Interviewer: A glutamate juts from a loop of our target, the nucleoid-associated protein TTHT_1101 from Acidobacteriota, and three side chains of an antibody Fv converge on it.

The target sequence: MADINFLMKQAKKMQQMLQKKLEELRVEATSGGGAVKVVLNGHKEVLSLKIEDDSIIEDKEMLEDLIVAALSEGYRKVDEEVESSMKGLGGLGFPGLF

The starting Fv: VH: EVQLQESGPSLVKPSQTLSLTCSVTGDVFTIPRVSWIRKFPGNKLEYMGYILKSGSTYYHPSLKSRISITRDTSKNQYYLQLNSVTTEDTATYYCASNGLAVWGAGTTVTVSS VL: DIVLTQSPATLSVTPGDSVSLSCRASQSVIVDLHWYQQKSHESPRLLIKYIYARMSGIPSRFSGSGSGTDFTLSINSVETEDFGMYFCQQDRKKPYTFGGGTKLEIK

Backbone model:
Amino acid sequence: MADINFLMKQAKKMQQMLQKKLEELRVEATSGGGAVKVVLNGHKEVLSLKIEDDSIIEDKEMLEDLIVAALSEGYRKVDEEVESSMKGLGGLGFPGLF
Amino acid sequence: EVQLQESGPSLVKPSQTLSLTCSVTGDVFTIPRVSWIRKFPGNKLEYMGYILKSGSTYYHPSLKSRISITRDTSKNQYYLQLNSVTTEDTATYYCASNGLAVWGAGTTVTVSS
Amino acid sequence: DIVLTQSPATLSVTPGDSVSLSCRASQSVIVDLHWYQQKSHESPRLLIKYIYARMSGIPSRFSGSGSGTDFTLSINSVETEDFGMYFCQQDRKKPYTFGGGTKLEIK
């Protein structure tokens, strides 16, 4: 019968590894032909937002639309990258946790 | 996959205009920006500027009066023009894409009388 | 302008050694710090984006760490193909800048 303390310790290690992997993940997305760029981590936190085309600053509605578009693309990419990372964790020797 | 290749003269005289071409092949539709970087003798790198997919440009302030970055989307070519060159413009010139993940092979330009 | 100061200028090591290369920014670059390798007669090669993100095809012996202004590139068990120049680069604030580089050479 598996030692409960050992299993709890393995579960904590897996959780810590997942949190570190999510924190360190970097996803870049753009909109408007490169005019807006965002960078997200695996927690879907926005780490950086840059306006690479200064001319759009004068058009508030366009800027807002491009920010939303970049974030939407970023979220989609994070979901894809997180799914790929979770499959990798299942292969790292934590079979009881997944 | 994207590939970049620089071309142009290897020798340019002072006060002349340096003109370089970056030819892009492969998955050219997905390129949000093309950047120009140069490496001086002594391993110093300088980010010269970029052109976005939208056509908007950015230039390093020290080059702004002499530099032009343009493109021809029908040929998948990007151009660097640097006017009024001096011996201090002697460098290896690179084009790069995808957040500087993909670089051309570089072309060495010597400015000498 | 954001100045990136890399240290040491030269690292002389034996294959199998583990090393750390430092990059210090004159002001915060938040997460916009990237690492490149350049071997003799080759183009720069992007190793790590945004402090931590190792590019596809880059060996796991390369890792990045740091935050804000102080960044480190670590190479665990240096191999003979790792010798060359290493540059950090920021694209947080224009003009975008590179560090002066660290030369990793065989002892």

How should we read what follows?

Designer: Every structure and effect on binding is a computer prediction, never a measurement. Numbering is sequential along each chain. Binder residues are marked heavy or light; all others are the target's.

Interviewer: We begin with isoleucine in place of heavy Leu52, which packs on Gly34, Glu52 and Asp53, and arginine in place of heavy Ser56, which hydrogen-bonds to Asp53. Predicted binding: up, down or flat?

Designer: Down. Arginine forms a salt bridge with Asp53, but isoleucine touches only that residue. Lost packing may outweigh the charge pair.

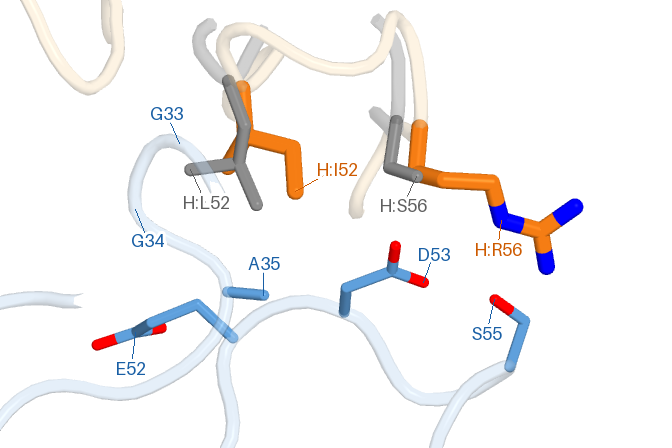
Isoleucine at heavy 52 and arginine at heavy 56 near Gly34, Glu52 and Asp53, with old side chains gray, new ones orange and target residues blue. Here and below, any dashes link polar atoms that lie close in one sampled model; the discussion ignores those that don't recur across predictions.

Interviewer: Heavy Arg33 salt-bridges Glu52, and light Tyr96 hydrogen-bonds to it. Do lysine and phenylalanine in their respective places weaken predicted binding?

Designer: No, it is about unchanged. Phenylalanine loses contact, but lysine keeps the bridge, which may suffice.

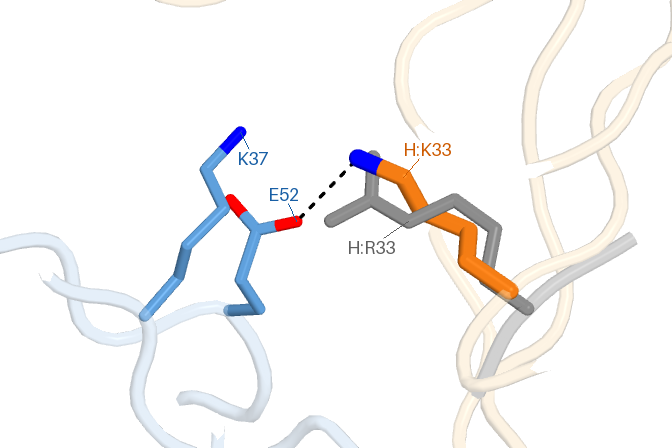
Lysine at heavy 33, with Lys37 and Glu52.

Interviewer: Imagine threonine in place of heavy Leu52 and glycine in place of light Tyr52, which rests against Glu24 and Arg26. How does computed affinity compare with the incumbent, our best so far?

Designer: Lower. Threonine hydrogen-bonds to Asp53 but leaves Gly34 and Glu52, and glycine touches nothing steadily. Either loss of packing could matter.

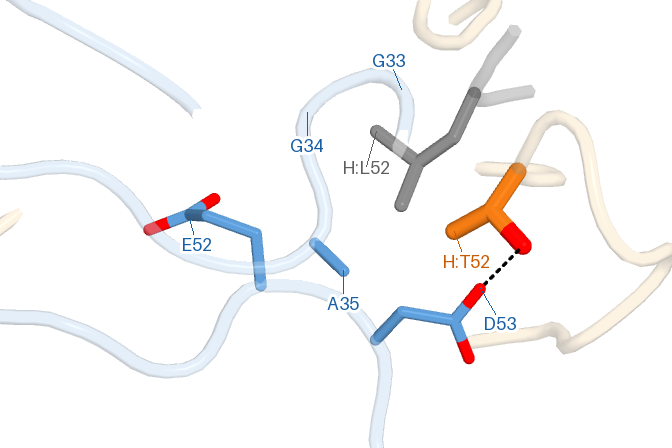
Threonine at heavy 52, with Gly34, Glu52 and Asp53.

Interviewer: Take tyrosine in place of heavy Leu52 and leucine in place of light Tyr50, which hydrogen-bonds to Arg26 and Glu28. A predicted downgrade?

Designer: Yes. Tyrosine adds bonds to the Gly34 and Glu52 backbone, but heavy Lys53 loses its backbone bond to Gly33. Leucine packs on Arg26 and Val39 without hydrogen bonding. Both sites are suspects.

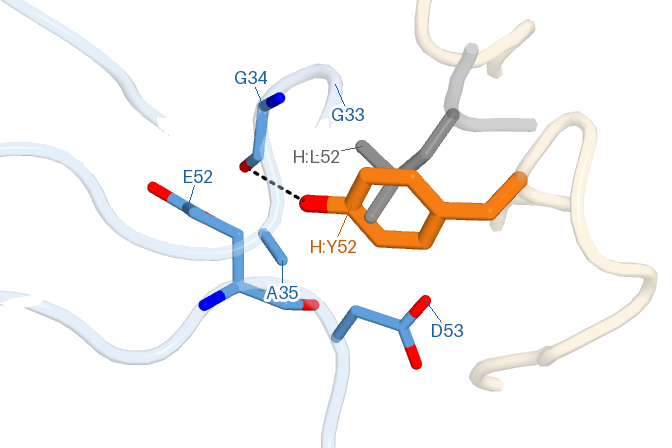
Tyrosine at heavy 52, with Gly33, Gly34 and Glu52.

Interviewer: Does tryptophan in place of light Tyr50, with phenylalanine in place of light Tyr96, improve modelled affinity?

Designer: No, it drops. Tryptophan packs on Arg26, Glu28 and Val39 but loses the hydrogen bonds. Phenylalanine was tolerated earlier, so suspicion falls on tryptophan.

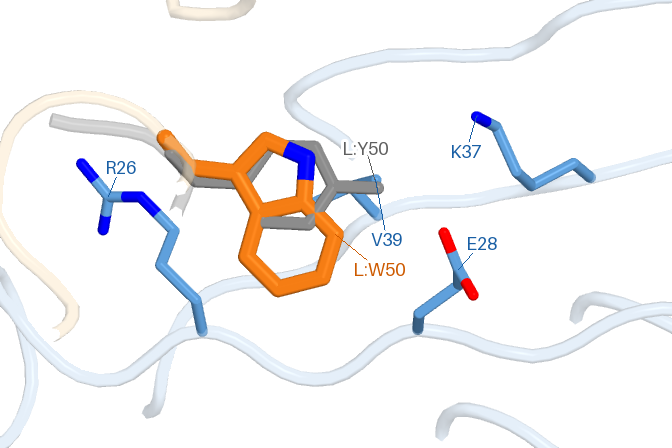
Tryptophan at light 50, with Arg26, Glu28 and Val39.

Interviewer: Would tyrosine in place of both heavy Leu52 and light Asp32, which hydrogen-bonds to Ser48, strengthen the predicted grip?

Designer: No, it weakens greatly. No reliable bound arrangement emerges, so crowding is only a guess.

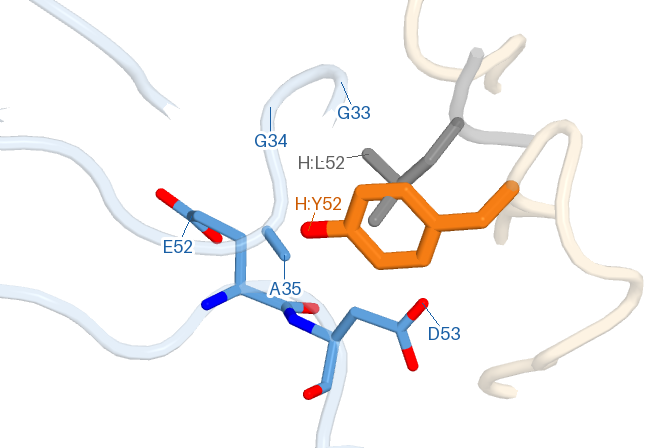
Tyrosine at heavy 52, with Gly34, Glu52 and Asp53.

Interviewer: Next comes glutamine in place of heavy Lys53, which contacts Gly33, and lysine in place of light Arg92, which hydrogen-bonds to Ser48. Which way does the prediction go?

Designer: Flat. Lysine merely grazes Lys50. Glutamine keeps the Gly33 bond, which uses backbone atoms and presumably needs no particular side chain.

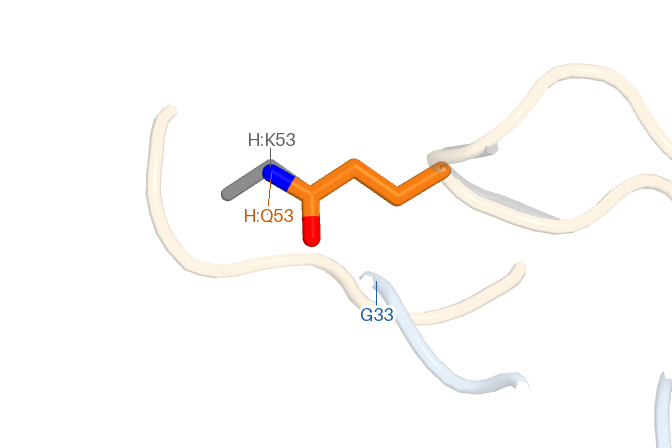
Glutamine at heavy 53, with Gly33.

Interviewer: Pair that glutamine with phenylalanine in place of light Leu33, which has no steady target contact. Is the binder predicted to be weaker?

Designer: No, stronger, and both changes enter the incumbent. The contacts don't explain it: glutamine holds Gly33 as before, phenylalanine stays off the target, and light Asp91 loses its salt bridge to Lys50.

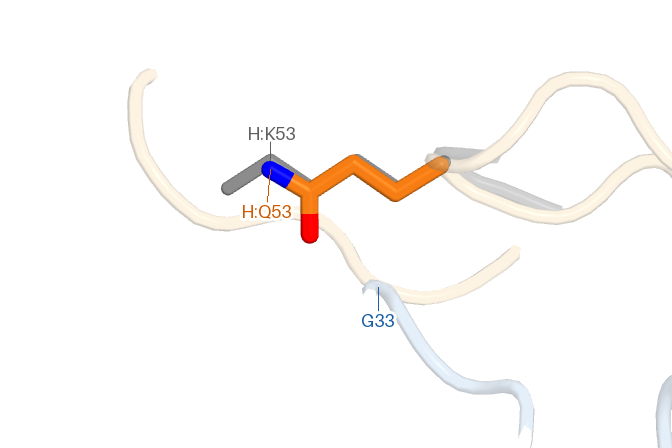
Glutamine at heavy 53, beside Gly33.

Interviewer: Picture lysine in place of light Tyr52, now packing only on Glu24, and arginine in place of light Lys94, which brushes Ile51, Glu52 and Asp54. How does expected affinity compare?

Designer: Higher, and both carry forward. Lysine salt-bridges Glu23, despite nearby Arg26. Arginine bridges Asp54 and bonds to the Glu52 backbone. Light Asp91 regains its Lys50 bridge, and light Tyr50 trades its Arg26 bond for one to Lys37. Positive charges plausibly suit these acidic flanks.

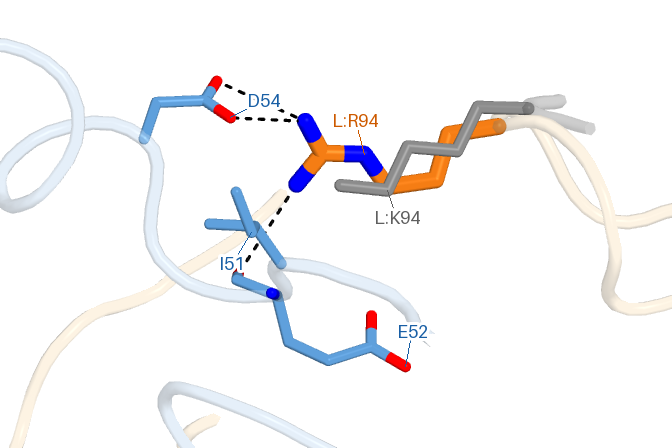
Arginine at light 94, with Ile51, Glu52 and Asp54.

Interviewer: Consider leucine in place of heavy Ser54, now backbone-bonded to Gly33, and alanine in place of heavy Ser56. A computed step down?

Designer: No, a lateral move. Leucine skims Gly32 and Gly33, and alanine still packs on Asp53. Both serines' hydrogen bonds seem dispensable.

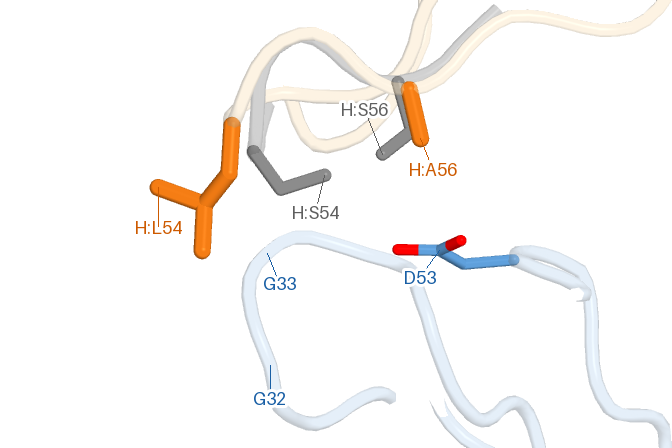
Leucine at heavy 54 and alanine at heavy 56, with Gly32, Gly33 and Asp53.

Interviewer: Does phenylalanine in place of heavy Tyr50, which hydrogen-bonds to Glu52, improve predicted affinity alongside glutamate in place of light Arg92?

Designer: No, it falls. Phenylalanine hardly reaches Glu52. Glutamate salt-bridges Lys50, but the Ser48 bond goes, as does light Asp91's backbone bond to Lys50. That reshuffling may be costly.

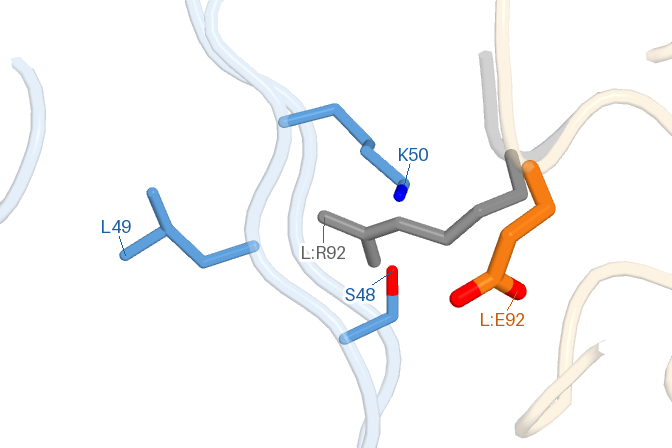
Glutamate at light 92, with Ser48 and Lys50.

Interviewer: Would aspartate in place of heavy Tyr50 and proline in place of light Tyr96, both bonded to Glu52, tighten the modelled grip?

Designer: No, it stays roughly level. Both lose contact, while light Arg94 gains a Glu52 salt bridge that may compensate. Losing heavy Tyr50's bonds therefore needn't explain the previous round.

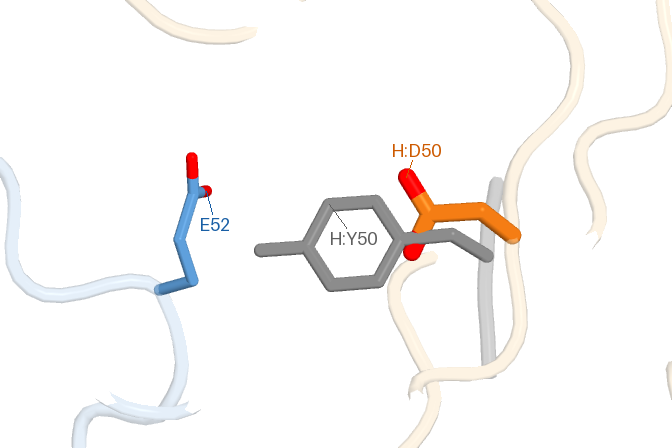
Aspartate at heavy 50, with Glu52.

Interviewer: Now tryptophan in place of light Ile30, which grazes Leu47, and asparagine in place of light Arg94, the partner of Asp54. Predicted binding?

Designer: Flat. Tryptophan packs on Ser48 and asparagine loses contact. Either they offset each other or arginine contributes little.

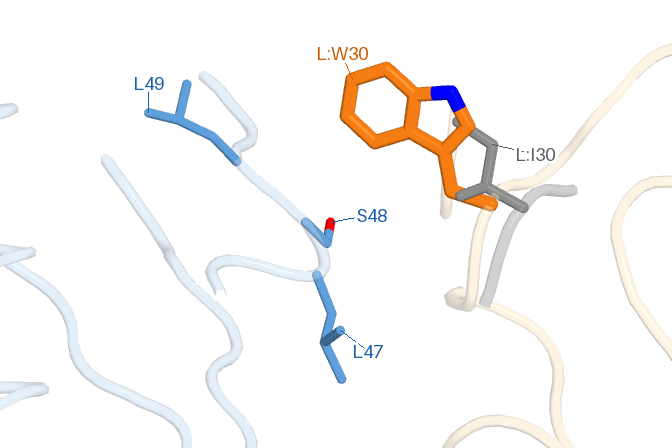
Tryptophan at light 30, with Leu47 and Ser48.

Interviewer: Does proline in place of heavy Gln53, on Gly33, plus tryptophan in place of light Ala53, on Arg26, weaken computed binding?

Designer: No, it holds. Proline still packs but loses the backbone bond. Tryptophan spreads across Glu24, Leu25 and Arg26, suggesting room there.

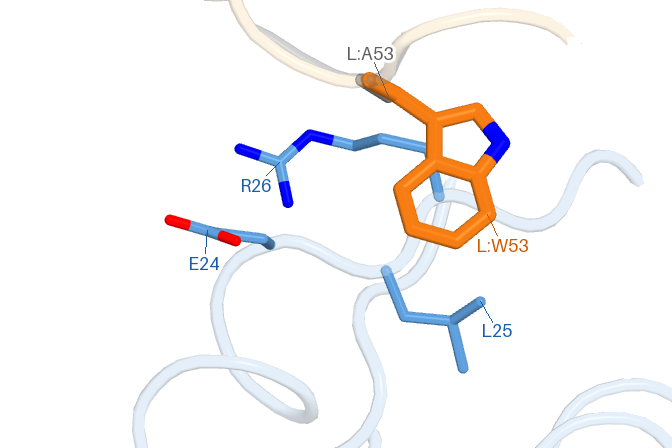
Tryptophan at light 53, with Glu24, Leu25 and Arg26.

Interviewer: Suppose aspartate in place of heavy Ser56, beside Asp53, and tryptophan in place of light Tyr50, bonded to Glu28 and Lys37. Where does predicted affinity land?

Designer: Far lower. Aspartate faces a like charge, and tryptophan packs without either hydrogen bond. Repulsion probably compounds that loss.

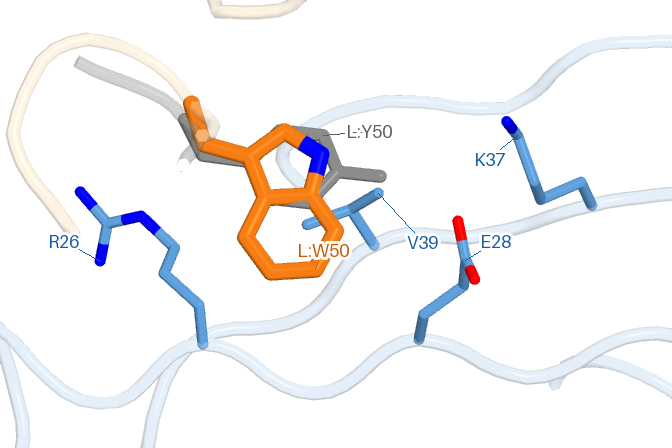
Tryptophan at light 50, with Arg26, Glu28, Lys37 and Val39.

Interviewer: Is leucine in place of heavy Pro32, which packs on Thr30, with serine in place of light Asp32, bonded to Ser48, an expected downgrade?

Designer: Yes. Serine scarcely meets Ser48. Leucine keeps Thr30, but heavy Gln53 and heavy Ser54 lose their Gly33 bonds, so proline may help position the neighbouring loop.

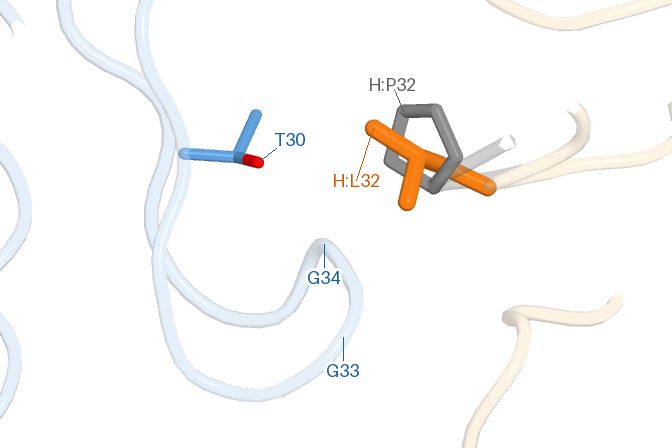
Leucine at heavy 32, with Thr30, Gly33 and Gly34.

Interviewer: Does modelled affinity improve with proline in place of heavy Leu52 and asparagine in place of light Asp91, which salt-bridges Lys37 and Lys50?

Designer: No, it declines. Proline only brushes Asp53, and the Gly33 bonds vanish. Neutral asparagine keeps a backbone bond to Lys50 but neither bridge. Either change could be responsible.

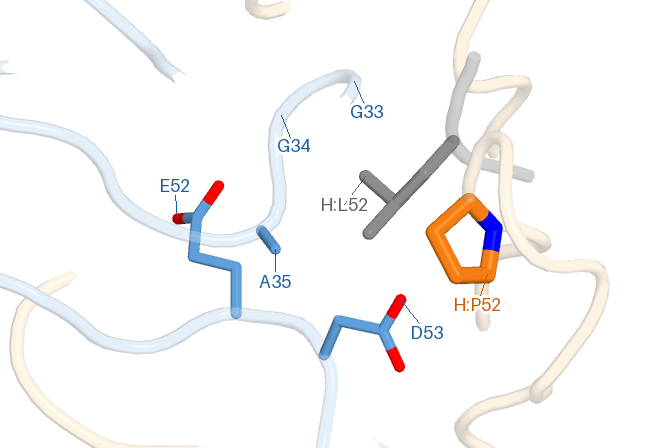
Proline at heavy 52, with Gly33, Gly34 and Asp53.

Interviewer: Which design comes out best?

Designer: The one with glutamine at heavy 53 and phenylalanine, lysine and arginine at light 33, 52 and 94. It is predicted to bind far better than the start, with a confidently modelled interface.

Its sequence: VH: EVQLQESGPSLVKPSQTLSLTCSVTGDVFTIPRVSWIRKFPGNKLEYMGYILQSGSTYYHPSLKSRISITRDTSKNQYYLQLNSVTTEDTATYYCASNGLAVWGAGTTVTVSS VL: DIVLTQSPATLSVTPGDSVSLSCRASQSVIVDFHWYQQKSHESPRLLIKYIKARMSGIPSRFSGSGSGTDFTLSINSVETEDFGMYFCQQDRKRPYTFGGGTKLEIK

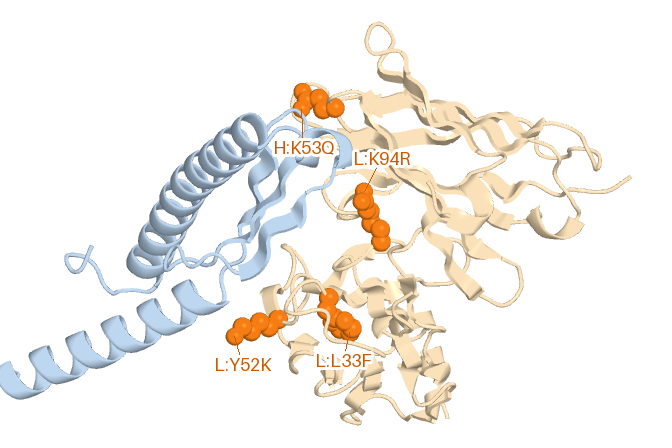
The final complex, target pale blue and binder pale orange, with side chains that differ from the start as orange spheres.

Interviewer: What does this target want?

Designer: The predictions favor leucine at heavy 52, packed among Gly34, Glu52 and Asp53, and tyrosine at light 50, combining packing with hydrogen bonds to Glu28 and Lys37. Every round replacing either fares worse, though changes always come paired, so individual credit is uncertain.

They also favor matched charges: a positive side chain at heavy 33 for Glu52, aspartate at light 91 for Lys37 and Lys50, and positive residues at light 52 and perhaps 94 for Glu23 and Asp54. Keep proline at heavy 32, aspartate at light 32 and the unexplained phenylalanine at light 33. Heavy 53 and 54 and light 30, 53 and 96 look more forgiving.

Avoid an acid facing Asp53, tryptophan at light 50, and tyrosines together at heavy 52 and light 32. An extra salt bridge is no guarantee when existing contacts are given up for it.